# Tuning a nanobody against a DUF2190 protein

The target is a DUF2190 domain-containing protein from Haloferuviridae, and the sequence used here may represent just one domain of it.

Target sequence: MSTTQGEHTFDTEVLVSGEEIRGYSAASQLTQGEPVGISGDYEVDASASGEGDFIGVALYDVASGEEVAIAGDDCEVRVEVSETITAGEELLPDGVGSFESVGTSAGSNGVAIAQEGAASGELVEAYIYAVQGSEA

Starting nanobody (VHH): EVQLVESGGGLVQAGGSLRLSCAASGSILGAKLVGWYRQAPGKQRVVVASIASSGRLLYSNSVKGRFTISRDNAKNTVYLQMNSLKPEDTAVYYCWLVFSVYDHYWGQGTQVTVSS

The site combines strands carrying the target's Ile113 and Tyr127 with loops carrying Asn109, Gln115 and Tyr129. Acidic residues, including Asp74, Glu76 and Glu90, lie around them, as does the target's C-terminal tail. The nanobody meets this surface with all three CDR loops and part of its framework. Numbering runs sequentially along each chain rather than following an antibody scheme.

Nothing here is measured: the structures are predicted, and a computed interface score decides every outcome. Each variant mutates the parent, meaning the best nanobody so far, and is compared with it.

## 1. Val34Met and Leu58Trp

Val34, in CDR1, has no consistent contact with the target, while Leu58, in CDR2, rests against the target's Tyr127.

With both mutated, the modelled interface improves, and this variant becomes the parent. Met34 also makes no lasting contact. Trp58 lies against target residues Ile113 and Gln115 and hydrogen bonds to the latter, while the binder's Lys32 gains a hydrogen bond to the target's Ser134. Tryptophan's broad ring and NH donor plausibly suit this partly greasy, partly polar patch, but the pair alone cannot tell us which mutation matters.

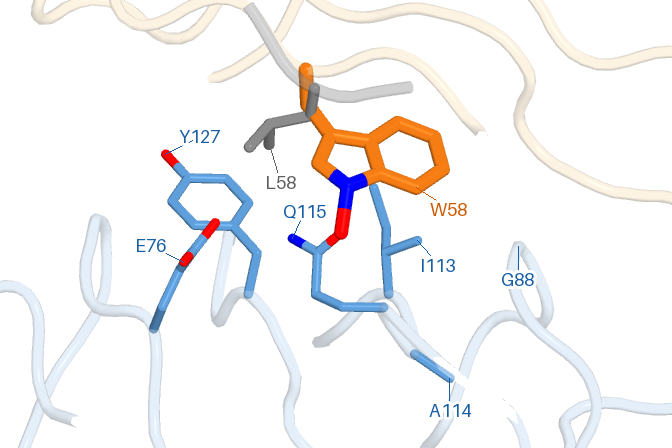
Leu58Trp near target Ile113, Gln115 and Tyr127, with the old side chain in gray, the new one in orange and target residues in blue. Each close-up shows one of several predicted models, with close polar atoms joined by dashes; the text goes by what most predictions agree on, which may be fewer bonds.

## 2. Lys32Ile

In CDR1, Lys32 forms a salt bridge with the target's Asp73, hydrogen bonds to Ser134 and touches Ala136.

Isoleucine here is predicted to be strongly deleterious, and no reliable binding pose emerges. A hydrocarbon side chain cannot make either polar bond, which this parent may depend on.

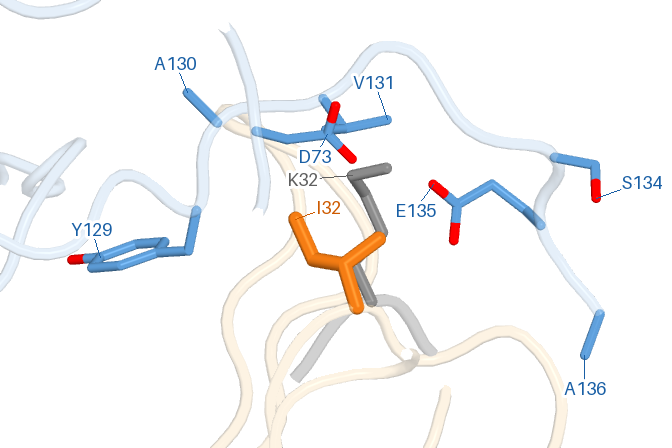
Lys32Ile with target Asp73, Ser134, Glu135 and Ala136.

## 3. Arg56His

Arg56, in CDR2, pairs its charge with the target's Asp74 and leans on Tyr127.

The histidine variant is predicted to bind more tightly and takes over as parent. His56 keeps the Tyr127 contact and both touches and hydrogen bonds to the target's Glu76. Elsewhere, the binder's Trp96 picks up target Ile113. A compact polar ring may fit here better than a long, flexible arginine, even at the cost of a salt bridge.

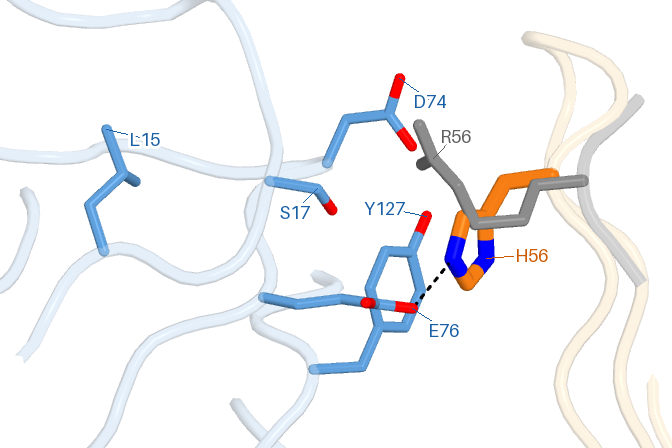
Arg56His with target Asp74, Glu76 and Tyr127.

## 4. Ser54His

Ser54, also in CDR2, hydrogen bonds to the target's Asp74.

Histidine makes the modelled interaction much weaker, leaving the nanobody without a dependable placement. Although it can donate a hydrogen bond too, its ring is probably too large to do so from where the small hydroxyl sits.

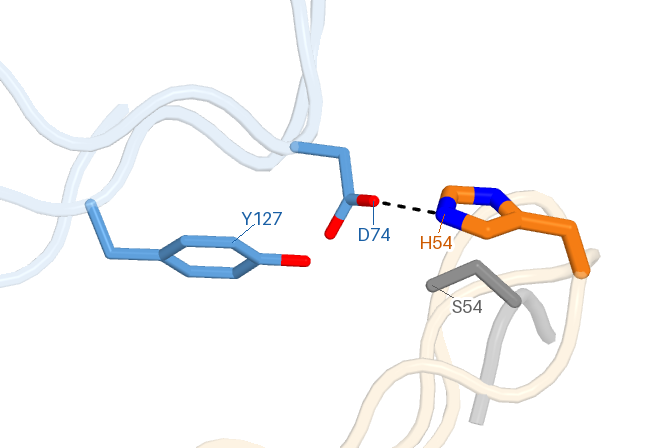
Ser54His with target Asp74 and Tyr127.

## 5. Ser50Trp

Ser50 of CDR2 only grazes the target's Ile113, and this variant swaps it for the largest side chain available.

The result is far inferior by the score, with no trustworthy model of the complex. The likeliest explanation is crowding: a light contact need not mean there is room to fill.

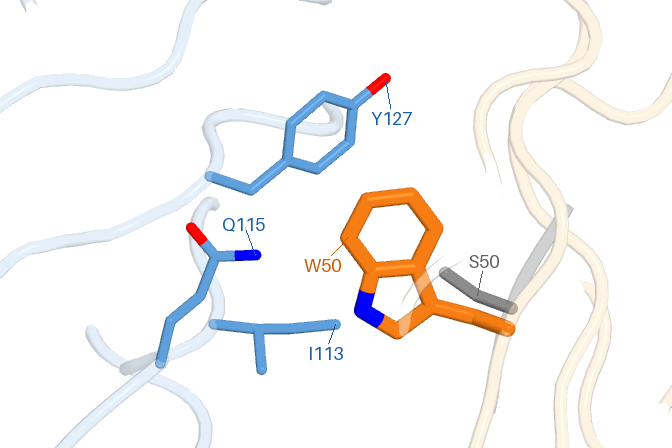
Ser50Trp with target Ile113, Gln115 and Tyr127.

## 6. Ser53Asn

Ser53, in CDR2, brushes Ala136 at the target's C-terminus.

With asparagine, the nanobody is predicted to bind more weakly. Asn53 finds no stable partner, the binder's Lys32 loses target Ala136, and its Tyr102 loses a hydrogen bond to target Gln132. The larger side chain may nudge the target's tail out of place.

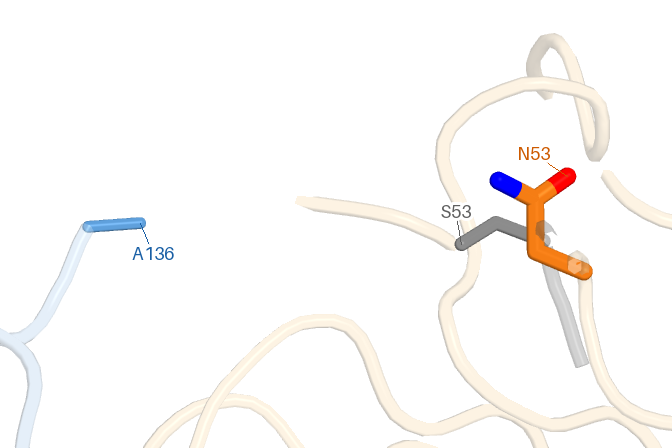
Ser53Asn beside target Ala136.

## 7. His104Gln

In CDR3, His104 sits against the target's Asn109 and Tyr129.

On changing it to glutamine, the modelled interface deteriorates sharply and the pose becomes uncertain. Glutamine offers similar reach and polarity, so the missing feature may be the flat, rigid ring next to the tyrosine.

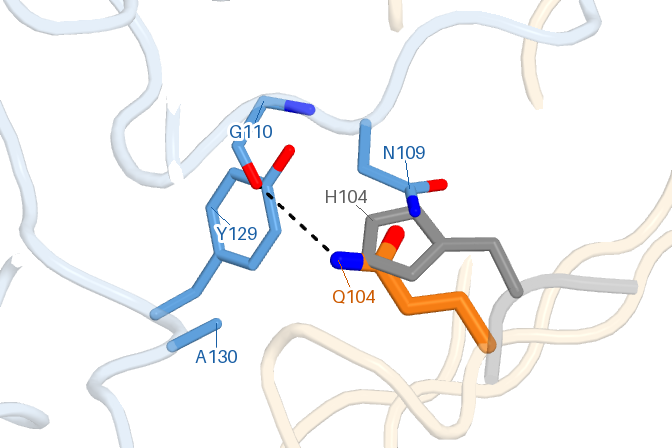
His104Gln with target Asn109 and Tyr129.

## 8. Trp58Leu

Trp58 covers the target's Ile113 and Gln115 and hydrogen bonds to Gln115. This variant restores the original leucine while keeping Met34 and His56.

The modelled interaction gets weaker. Leu58 touches both residues but cannot form the hydrogen bond, and the binder's Val47 loses contact with target Glu90. This comparison isolates a predicted benefit for tryptophan, probably from its size and NH group. Whether Met34 contributes remains unknown.

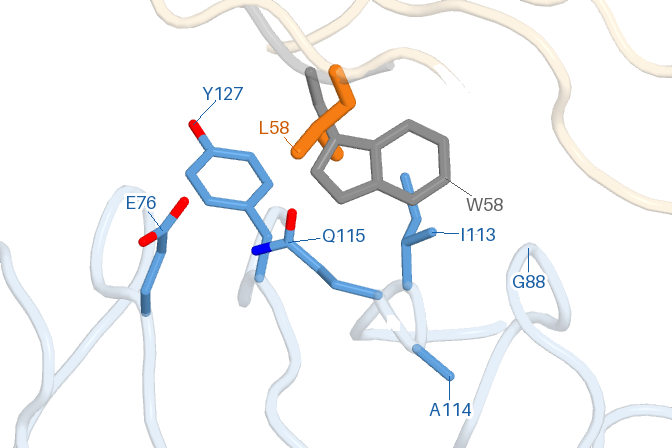
Trp58Leu with target Ile113, Gln115 and Tyr127.

## 9. Lys32Ile

The mutation from variant 2 returns, now in a parent with His56. Lys32 still bridges to the target's Asp73, hydrogen bonds to Ser134 and touches Ala136.

This time it is predicted to be beneficial, and the variant becomes the parent. Ile32 nestles among target residues Ala130, Ser134, Glu135 and Ala136, and the binder's framework Gln44 gains a hydrogen bond to target Thr86. Nonpolar packing against the tail appears to outweigh the lost polar bonds.

The two attempts differ only at binder position 56. Perhaps His56 steadies the pose enough to make the lysine dispensable, though the contacts do not establish this. A mutation's effect can reverse with its background.

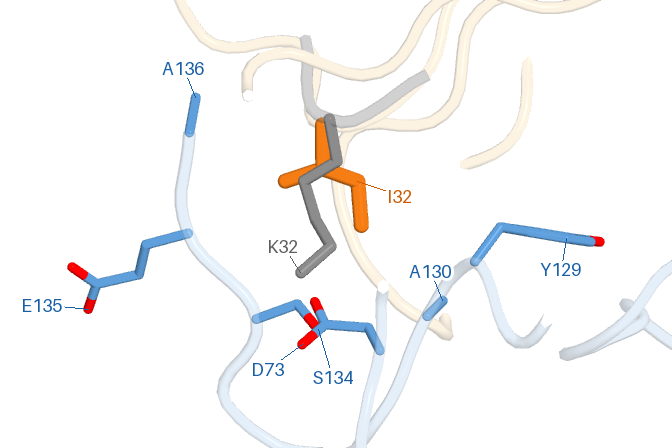
Lys32Ile with target Asp73, Ala130, Ser134, Glu135 and Ala136.

## 10. Val98Pro

Val98, in CDR3, presses against the target's Tyr129.

Proline leaves the design far inferior by the score and without a convincing pose. It removes a backbone NH and restricts the chain, so it may distort the loop that presents several contact residues.

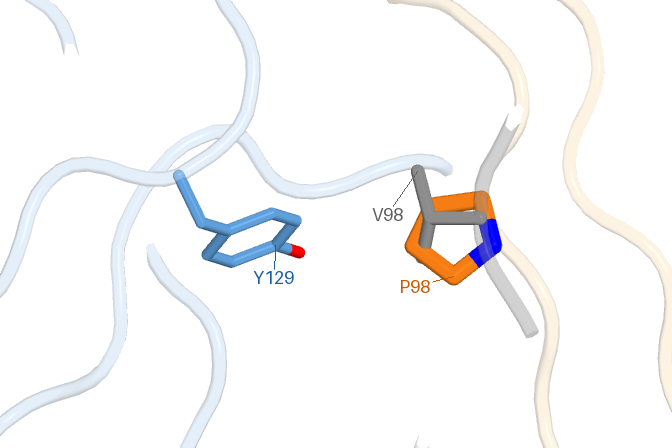
Val98Pro beside target Tyr129.

## 11. Ala31Ile

Ala31, in CDR1, makes only a glancing contact with the target's Ala136.

The isoleucine variant is predicted to bind much more weakly. Ile31 has the same marginal contact, and the bond from binder Gln44 to target Thr86 disappears. These small changes do not explain so large a drop.

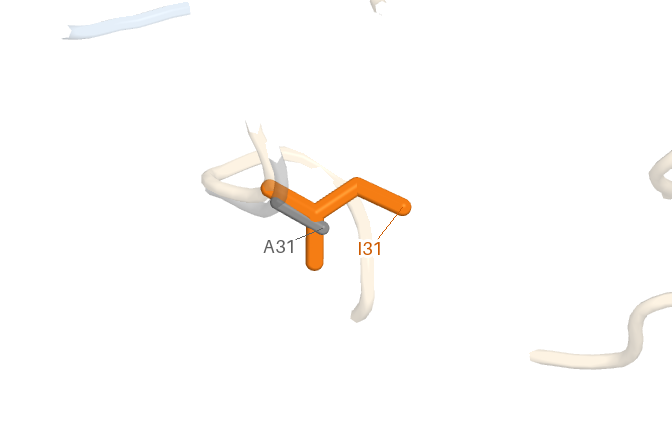
Ala31Ile, with no target residue near enough to draw.

## 12. His104Asn

This variant puts a short amide in place of the His104 ring, which contacts the target's Asn109 and Tyr129.

The modelled interaction gets far weaker, and no pose can be trusted. Amides of two lengths have now fared alike, supporting the idea that the ring itself matters.

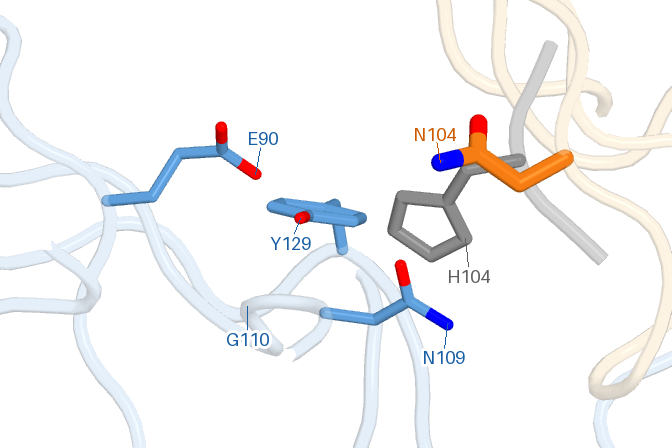
His104Asn overlaid on the parent's pose, with target Glu90, Asn109 and Tyr129.

## 13. Ala52Met

Ala52, in CDR2, lies just within reach of the target's Asp74 and Tyr127.

With methionine, the modelled interface deteriorates substantially. Met52 does pack against target Tyr127 and Tyr129, and binder His56 gains contact with target Asp74. However, the binder's Gln44 loses both its hydrogen bond to target Thr86 and its contact with Glu89. The added bulk may tilt the nanobody, gaining local packing at the framework's expense.

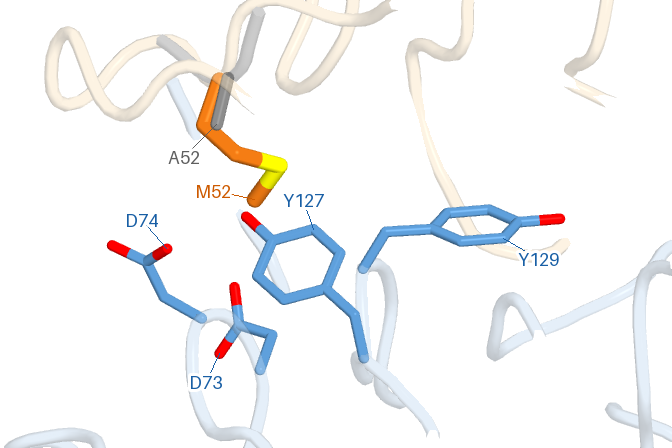
Ala52Met with target Asp74, Tyr127 and Tyr129.

## 14. Leu33Arg

Leu33, in CDR1, lies against the ring of the target's Tyr129.

Arginine is predicted to be highly deleterious, and the complex has no well-defined pose. Despite the acidic target residues nearby, a long, charged side chain probably disrupts the nonpolar packing around that tyrosine.

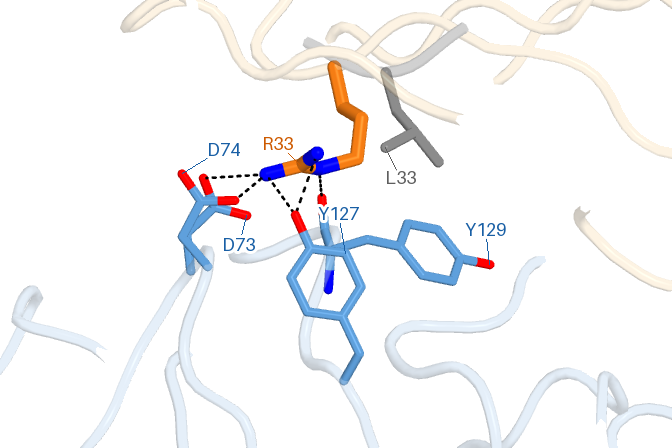
Leu33Arg with target Asp73, Asp74, Tyr127 and Tyr129.

## 15. Asp103Gly

Asp103, in CDR3, has only a faint contact with the target's Asn109.

The glycine variant is predicted to bind far more weakly, with no reliable pose. So slight a contact cannot account for this, but glycine's flexibility might loosen the loop between binder residues Tyr102 and His104.

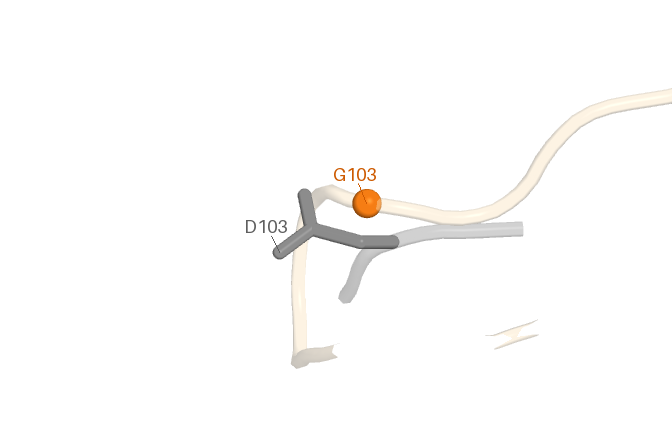
Asp103Gly overlaid on the parent's pose, with no target residue near enough to draw.

## The resulting design

The best design is variant 9, carrying Lys32Ile, Val34Met, Arg56His and Leu58Trp. It is far superior to the starting nanobody by the score, and its interface is predicted with confidence.

Final sequence: EVQLVESGGGLVQAGGSLRLSCAASGSILGAILMGWYRQAPGKQRVVVASIASSGHLWYSNSVKGRFTISRDNAKNTVYLQMNSLKPEDTAVYYCWLVFSVYDHYWGQGTQVTVSS

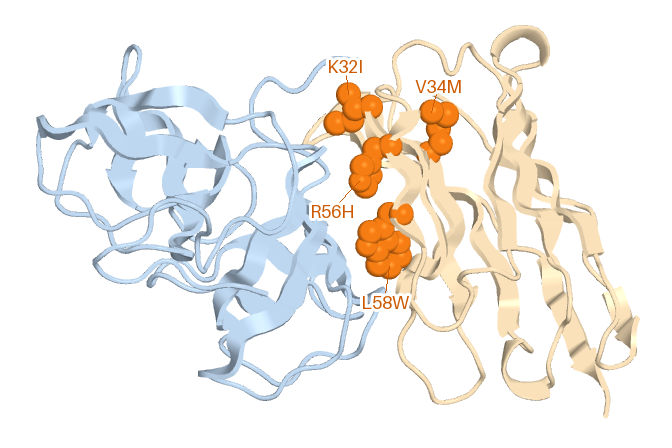
The final complex, with the target in pale blue, the binder in pale orange and the mutated side chains as orange spheres.

## What this target wants

The predictions favor close packing around the target's Tyr129, supplied by binder residues Leu33, Trp96, Val98 and His104. They also favor tryptophan at binder position 58, covering target Ile113, Gln115 and Tyr127 while hydrogen bonding to Gln115. Histidine suits binder position 56 and, with it in place, isoleucine at 32 suits the target's tail.

Other modelled contacts were never mutated. The binder's Val101 and Tyr102 hydrogen bond through their backbones to target Asn109. In the framework, Val47 pairs backbones with target Gly88, Tyr37 bonds to Glu90, and Gln44 bonds to Thr86 and Glu89.

On the binder, the models favor keeping positions 31, 50, 52, 53 and 54 small, with serine at 54 to meet target Asp74. They argue against arginine at 33, proline at 98, glycine at 103 and an amide in place of the ring at 104.